# Designing an antibody Fv against a putative pterin-4-alpha-carbinolamine dehydratase

The surface this Fv covers is mostly helical: the exposed face of one helix, plus the helix and short tail at the C-terminus. It belongs to a putative pterin-4-alpha-carbinolamine dehydratase from Phycisphaerae.

Target sequence: MANKLSSDEINTKMSRIPHWSRSGDLIERTFVFPDFIASMRFVNQISIEAERTQHHPDILVKYNKVTLGYSTHDAGGLTFKDFDGAIAADAACGI

Starting Fv: VH: EVQLVESGGGLVQPGGSLRLSCAASGFTLSNYLIHWVRQAPGKGLEWVAAIVASADRTYYADSVKGRFTISADTSKNTAYLQMNSLRAEDTAVYYCSRYSIKTQEIVWGQGTLVTVSS VL: DIQMTQSPSSLSASVGDRVTITCRASQDIFDHLAWYQQKPGKAPKLLIYSADTLESGVPSRFSGSRSGTDFTLTISSLQPEDFATYYCQQYIITPWTFGQGTKVEIK

Computed backbone of the complex, before any changes:
Amino acid sequence: MANKLSSDEINTKMSRIPHWSRSGDLIERTFVFPDFIASMRFVNQISIEAERTQHHPDILVKYNKVTLGYSTHDAGGLTFKDFDGAIAADAACGI
Amino acid sequence: EVQLVESGGGLVQPGGSLRLSCAASGFTLSNYLIHWVRQAPGKGLEWVAAIVASADRTYYADSVKGRFTISADTSKNTAYLQMNSLRAEDTAVYYCSRYSIKTQEIVWGQGTLVTVSS
Amino acid sequence: DIQMTQSPSSLSASVGDRVTITCRASQDIFDHLAWYQQKPGKAPKLLIYSADTLESGVPSRFSGSRSGTDFTLTISSLQPEDFATYYCQQYIITPWTFGQGTKVEIK
């Protein structure tokens, strides 16, 4: 079970993922691709990672844009799993 | 033009150390997951390690955990594989590689040979 | 980890033959499958990526296909330069994993 991060820990981790935004207990990024097929390939890769780690983002696809949102409801706030997910997503996309 | 060039291979005794380099050109290395893959003589391909330098995240095959360390120098656009406590079974050609989901390209270097023998 | 099971391990064929090599993934990898050709003493050469997309400069006699987790590399009319070892690879997650290879030899 992952523990809720402190505000200082969250601020430090946010600085390492500068393309992500925070809204309360949610971190979010919208990724932009050349076309819909590229968007779906990204979603497919994210789905495999989410199943492997058993930590699933919200996924919103609007044509060539994919928005990922990570949160940890069971912990009552953001955990290291949310930030690990964000890092994996950035790596999969290529910044 | 996107390129990866490996270097640093050579002959080393068991228990010795060697550092491999993977120099990238045509793209910013720290933005991608950079992989090391090896091939022992007459054998298939085996994934070894990977790094996302911008996030300081590293991944290792069980066969090399504790002995190999992957790192990167973003100012030199280069990834490194530090190999310690080398064994005969580490003898292989070592390749670095990068996949980009945006371009769908998989790029490989030419490989560098590491021979571990007495 | 995702296991890639490649078959056959080797085959013998004549110039002009149609050659089929198969690869099965232990779980869904969607279309994130690559095929490589390797000749002795050389680095692997990418032939196919995204399961069915030909890499630039690769002859059209090479093709790839997917049915679920089963993937096929086909050489429609084998040429003398095609005698080599072929590998499949999944690249959807780390660790990347490879089939054991298929050696295509002259009959």

The structures here are computed, and every effect on binding is a prediction drawn from them, not a measurement. Numbering is sequential along each chain. Binder residues carry a VH or VL label, and unlabelled residues belong to the target. Each mutant is made from and compared with the reference, the best design so far, and its mutations are dropped unless I say otherwise.

## 1. VH p.Lys102Arg / VL p.Asp31Gly

VH Lys102, in CDR-H3, rests against Phe33 and Cys93, while VL Asp31, in CDR-L1, forms a salt bridge with Arg41. The mutant ranks far worse and has no reliable bound structure. Glycine cannot supply the salt bridge, a plausible cost, although this comparison cannot separate the two mutations.

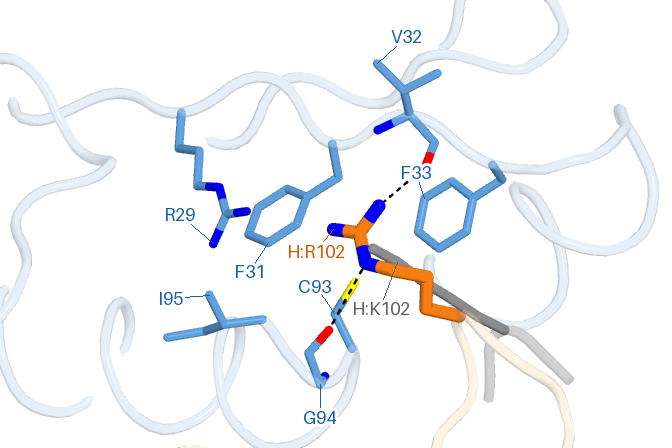
VH p.Lys102Arg near Phe33 and Cys93, with the old side chain gray, the new one orange and target residues blue. Dashes in these pictures mark polar contacts in a single prediction; only those that persist from model to model count as bonds in the text.

## 2. VH p.Asn31Tyr / VH p.Val52Pro / VH p.Lys102Arg

VH Asn31 touches the terminal Ile95 and shares a backbone hydrogen bond with it. VH Val52 contacts Ala91, and VH Lys102 contacts Phe33 and Cys93. The combination is predicted to be harmful, and its placement is uncertain. Proline might distort CDR-H2, but that is a guess.

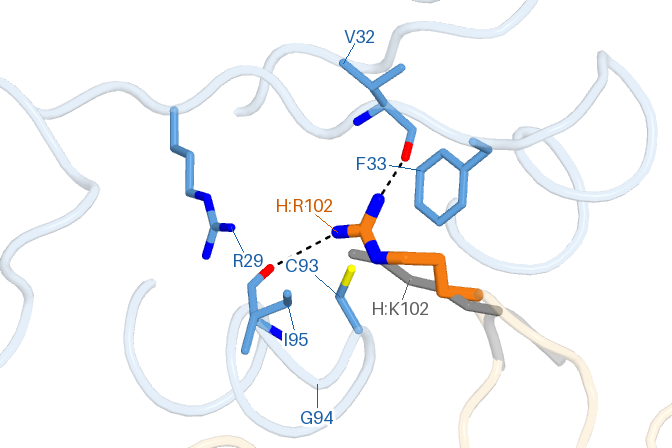
VH p.Lys102Arg with Arg29, Phe33 and Cys93.

## 3. VH p.Arg57Tyr

In CDR-H2, VH Arg57 pairs with Asp84 and leans on Ile87. Tyrosine comes out level in the prediction. Its ring lies against both residues, so added packing may offset the lost salt bridge.

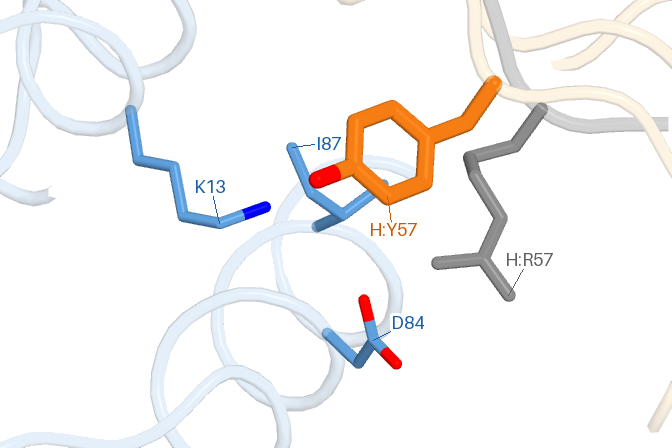
VH p.Arg57Tyr beside Asp84 and Ile87.

## 4. VH p.Gln104Glu

VH Gln104 sits against Arg41. Making it acidic is predicted to be harmless, with no clear gain. Glutamate does form a salt bridge to Arg41, but that arginine already has VL Asp31 as a partner, and the cost of desolvating another charge may cancel the benefit.

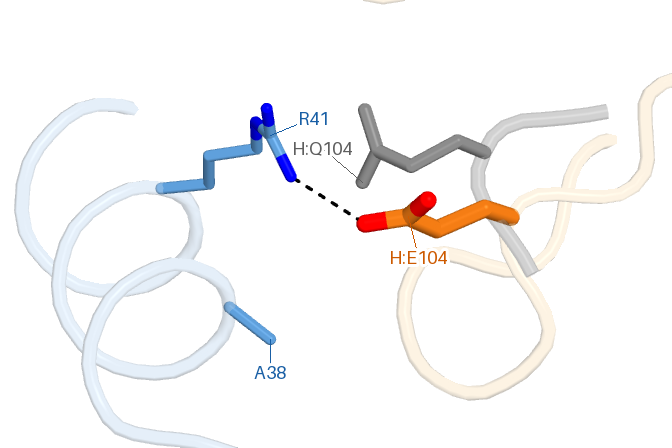
VH p.Gln104Glu with Ala38 and Arg41.

## 5. VL p.Ile93Val / VL p.Thr94Arg

In CDR-L3, VL Ile93 contacts Ile48 and Glu49, and VL Thr94 grazes Arg52. This mutant ranks worse, with no dependable pose. Valine offers less hydrophobic surface, and the new arginine could repel Arg52; either might matter.

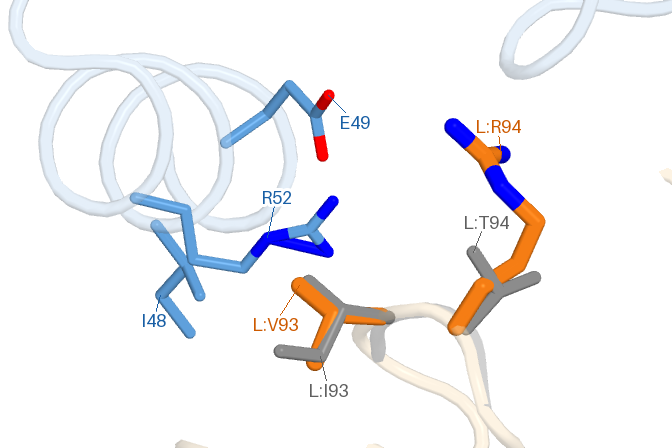
VL p.Ile93Val / VL p.Thr94Arg near Ile48, Glu49 and Arg52.

## 6. VH p.Tyr99Asn / VL p.Phe30Leu

VH Tyr99 only brushes Gln45, whereas VL Phe30 lies on Asn44 and Ile48. The mutant is expected to be a much weaker binder, and its docking is unresolved. Removing both rings could cost packing against the helix as well as support for CDR-H3.

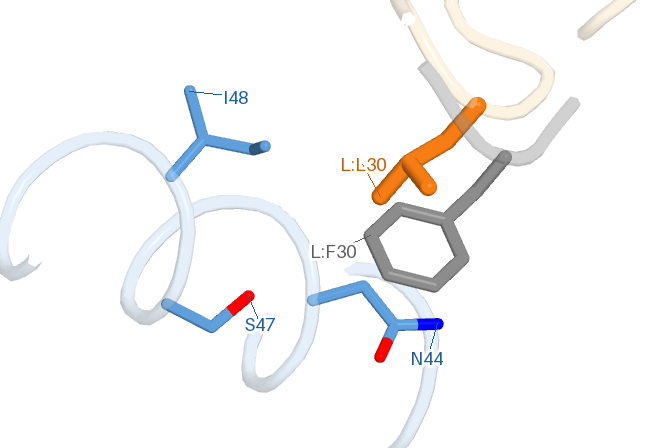
VL p.Phe30Leu with Asn44, Ser47 and Ile48.

## 7. VH p.Gln104His / VL p.Phe30Glu / VL p.Asp31Glu

VH Gln104 touches Arg41, VL Phe30 covers Asn44 and Ile48, and VL Asp31 makes its salt bridge with Arg41. The mutant falls far behind in the prediction, without a trustworthy complex. I suspect the carboxylate beside hydrophobic Ile48, though the longer acid at VL 31 or the histidine could also contribute.

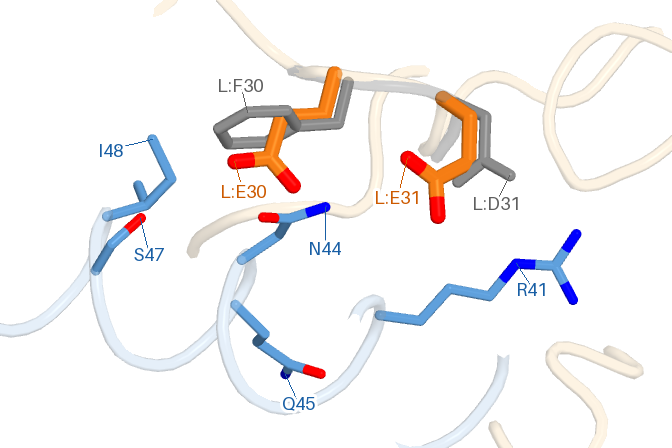
VL p.Phe30Glu / VL p.Asp31Glu laid onto the earlier pose, near Arg41, Asn44 and Ile48.

## 8. VL p.Asp28Ser / VL p.Ile92Glu

VL Asp28 is at the fringe of Ile48, and VL Ile92 nestles against Gln45 and Ile48. The pair is predicted to be very harmful, leaving the binding mode unsettled. As in mutant 7, an acid replaces a hydrophobic neighbor of Ile48, which suggests that this patch dislikes charge.

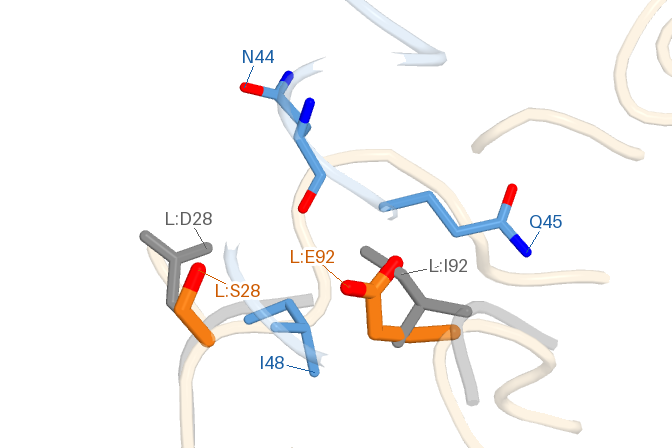
VL p.Asp28Ser / VL p.Ile92Glu laid onto the earlier pose, by Gln45 and Ile48.

## 9. VH p.Lys102Arg

Here VH Lys102, the neighbor of Phe33 and Cys93, changes alone. The mutant ranks about the same. Arginine hydrogen-bonds to the backbone of Val32 and Gly94 but approaches the positive Arg29, and these effects may cancel. The losses in mutants 1 and 2 therefore probably involve their other mutations.

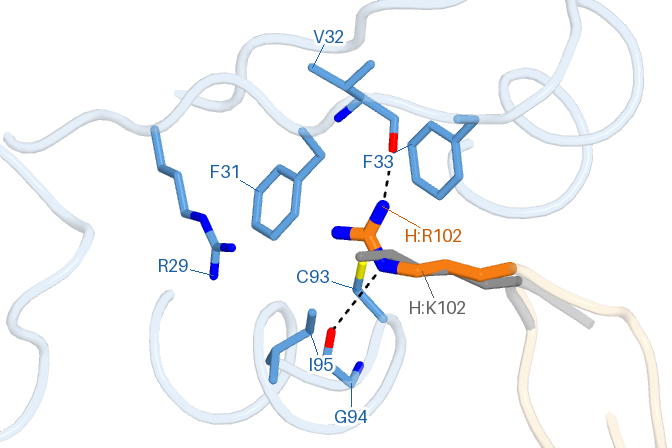
VH p.Lys102Arg among Arg29, Val32 and Gly94.

## 10. VL p.His32Phe

VL His32, in CDR-L1, lies against Arg41. Phenylalanine is predicted to be helpful, and this mutant becomes the reference. The ring keeps the Arg41 contact and also reaches Gln45. A larger, less polar ring probably fits better against the aliphatic portions of these long side chains.

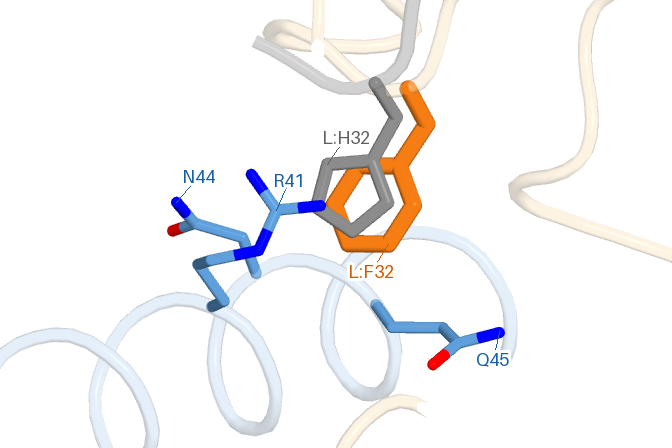
VL p.His32Phe with Arg41, Asn44 and Gln45.

## 11. VH p.Arg57Tyr / VL p.Asp31Phe / VL p.Ile93Met

VH Arg57 pairs with Asp84 and touches Ile87, VL Asp31 pairs with Arg41, and VL Ile93 contacts Ile48. The mutant ranks much worse and cannot be placed with confidence. Since the tyrosine was tolerated alone, suspicion falls on the VL mutations, particularly the loss of the acid facing Arg41.

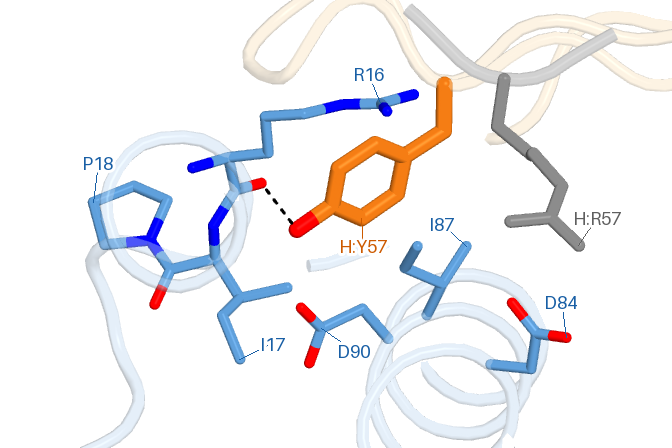
VH p.Arg57Tyr with Arg16, Asp84 and Ile87.

## 12. VL p.Phe30Trp / VL p.Phe32Lys

VL Phe30 covers Asn44 and Ile48, and VL Phe32 covers Arg41 and Gln45. A far weaker binder is expected, and no convincing pose emerges. Lysine would put a positive charge next to Arg41, while tryptophan may be too bulky for its site.

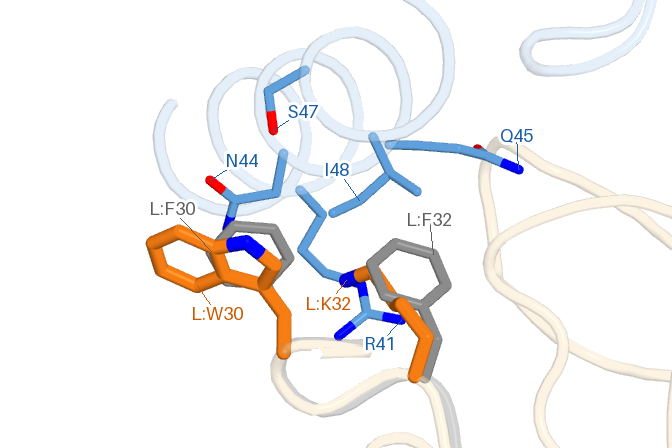
VL p.Phe30Trp / VL p.Phe32Lys laid onto the earlier pose, along Arg41, Asn44, Gln45 and Ile48.

## 13. VH p.Ile101Leu / VH p.Lys102Arg

VH Ile101 sits among Arg41, Phe42 and Cys93, with VH Lys102 against Phe33. The prediction shows a tie. Leucine now touches Phe33, Phe42 and Gln45 and makes a backbone hydrogen bond with Ala92. Arginine touches Cys93 and bonds to its backbone and that of Val32, still close to Arg29. Elsewhere, VH Arg57 loses contact with Ile87. This looks like one fit traded for an equivalent one.

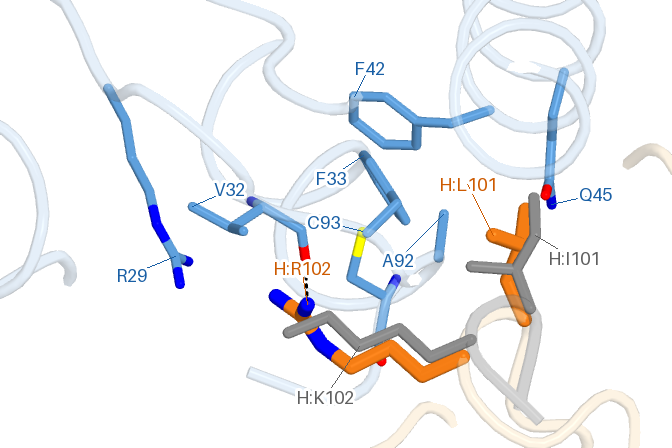
VH p.Ile101Leu / VH p.Lys102Arg near Val32, Phe33, Phe42 and Cys93.

## 14. VH p.Arg57Tyr / VH p.Gln104Ala

VH Arg57 engages Asp84 and Ile87, while VH Gln104 now makes only glancing contact with Arg41. This mutant comes out ahead in the prediction and becomes the reference, keeping both mutations. Tyrosine rests on Ile87, and alanine has no persistent target contact, so the contacts do not explain the gain. Tyrosine alone was neutral in the starting design, but alanine is never tested separately.

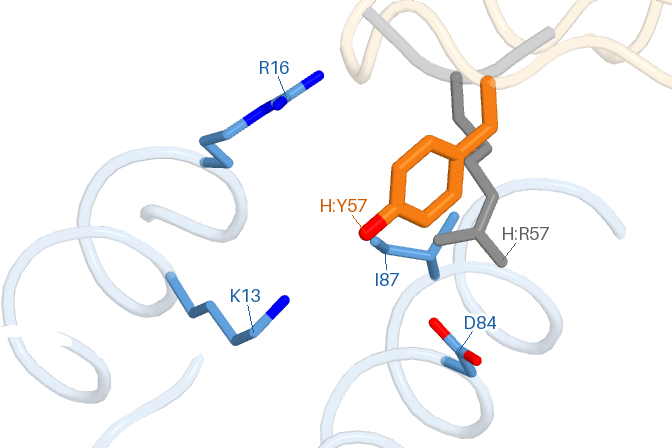
VH p.Arg57Tyr near Asp84 and Ile87.

## 15. VH p.Tyr99Pro / VL p.Asp31Thr / VL p.Ile92Leu

VH Tyr99 has no lasting target contact in this reference, and VL Asp31 pairs with Arg41. VL Ile92 touches Gln45 and Ile48, its backbone hydrogen-bonding to Gln45. The set is predicted to be very harmful, and its pose is doubtful. The salt-bridging acid is gone again, though proline could also reshape CDR-H3 and leucine could fit the helix differently.

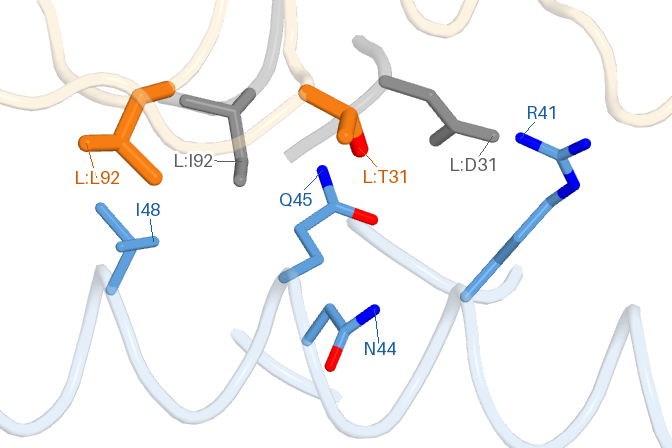
VL p.Asp31Thr / VL p.Ile92Leu laid onto the earlier pose, by Arg41, Gln45 and Ile48.

## 16. VH p.Val52Met / VH p.Ser54Phe / VH p.Lys102Arg

VH Val52 contacts Ala91, VH Ser54 skims Ile95, and VH Lys102 lies on Phe33. The mutant ranks better, and all three mutations enter the reference.

Methionine stretches across Asp90, Ala91, Gly94 and Ile95, while phenylalanine reaches Pro18, His19 and Ile95. Arginine keeps the Phe33 contact and bonds to the backbone of Val32 and Cys93, near Arg29. Because arginine was neutral earlier, the wider hydrophobic coverage by CDR-H2 is the likelier explanation, though neither of those mutations is isolated.

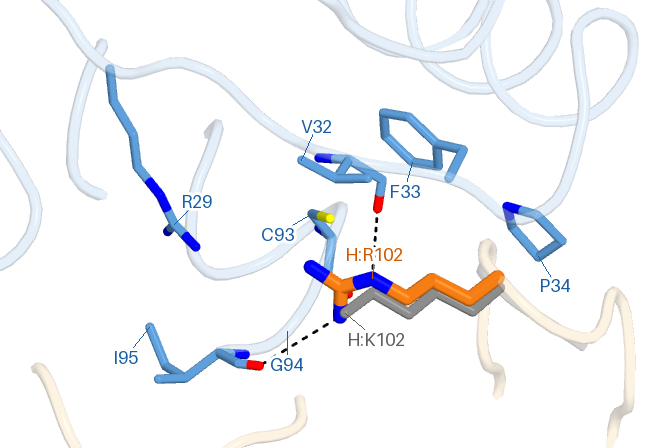
VH p.Lys102Arg with Arg29, Val32, Phe33 and Cys93.

## 17. VH p.Asn31Tyr / VH p.Arg102Leu / VL p.Phe32Tyr

VH Asn31 holds Ile95, VH Arg102 touches Phe33 and bonds to the backbone of Val32 and Cys93, and VL Phe32 covers Arg41 and Gln45. The mutant is expected to be a weaker binder.

VH Tyr31 preserves the Ile95 contacts, and VL Tyr32 adds hydrogen bonds to Gln45 and the Arg41 backbone. Leucine stays on Phe33 but cannot replace arginine's hydrogen bonds. VH Phe54 also loses His19, and VL Ser50 loses its hydrogen bond to Arg41. These losses seem to outweigh the new bonds.

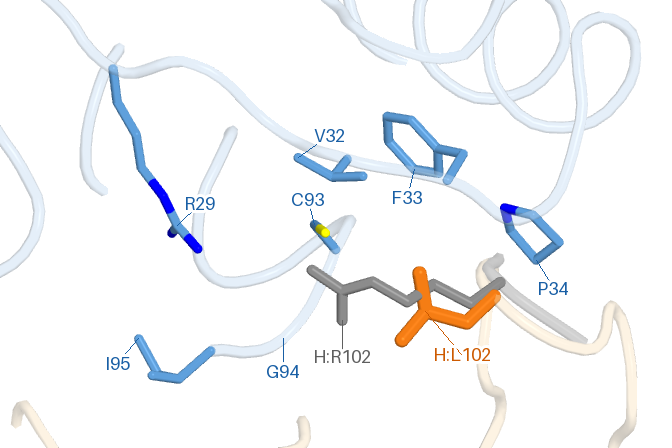
VH p.Arg102Leu near Val32, Phe33 and Cys93.

## 18. VH p.Leu33His / VH p.Arg102Ser

VH Leu33 lightly contacts Ala91, while VH Arg102 lies on Phe33 and bonds to the backbone of Val32 and Cys93. The mutant lands far behind in the prediction, with no credible bound arrangement. Serine is probably too short for those contacts, and histidine may disturb packing between the loops.

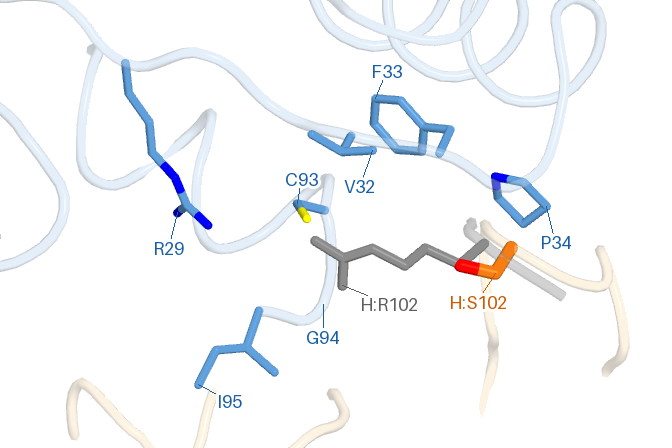
VH p.Arg102Ser with Val32, Phe33 and Cys93.

## What the predictions favor

The best design is mutant 16, which ranks far better than the start and has a confidently modeled interface. It carries VH p.Val52Met / VH p.Ser54Phe / VH p.Arg57Tyr / VH p.Lys102Arg / VH p.Gln104Ala / VL p.His32Phe.

Final Fv: VH: EVQLVESGGGLVQPGGSLRLSCAASGFTLSNYLIHWVRQAPGKGLEWVAAIMAFADYTYYADSVKGRFTISADTSKNTAYLQMNSLRAEDTAVYYCSRYSIRTAEIVWGQGTLVTVSS VL: DIQMTQSPSSLSASVGDRVTITCRASQDIFDFLAWYQQKPGKAPKLLIYSADTLESGVPSRFSGSRSGTDFTLTISSLQPEDFATYYCQQYIITPWTFGQGTKVEIK

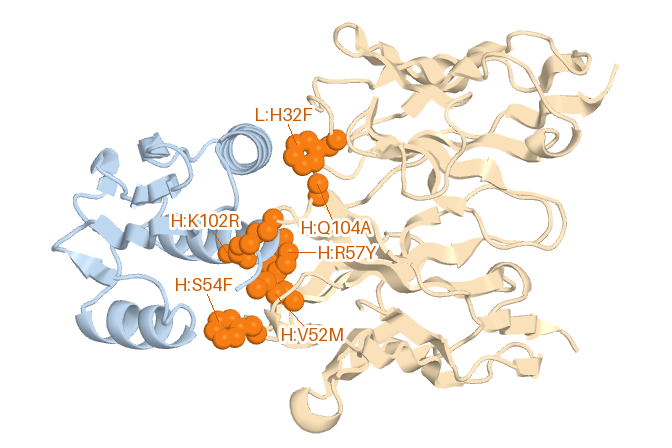
The final complex, with the target pale blue, the binder pale orange and side chains that differ from the start as orange spheres.

Along the target helix, the predictions favor aspartate at VL 31 and phenylalanine at VL 32 facing Arg41, which also hydrogen-bonds to VH Tyr99 and VL Ser50. Ile48 is best covered by hydrophobic side chains: VL Phe30, VL Ile92 and VL Ile93.

In CDR-H3, they favor isoleucine or leucine at VH 101 against Phe42, and a long basic residue, lysine or arginine, at VH 102 beside Phe33. VH 104 can be small. Around the C-terminus, the preferred combination is bulky and mostly hydrophobic, with VH Met52 over Ala91, VH Phe54 between Pro18 and Ile95, and VH Tyr57 on Ile87. The backbone of VH Asn31 holds Ile95.

The changes to avoid appear to be replacing VL Asp31, putting acids against Ile48, placing lysine beside Arg41, shortening VH 102 and introducing proline at VH 52 or VH 99. These warnings all come from combined mutations, so they are less certain than the predicted benefit of VL Phe32, the one gain traced to a single mutation.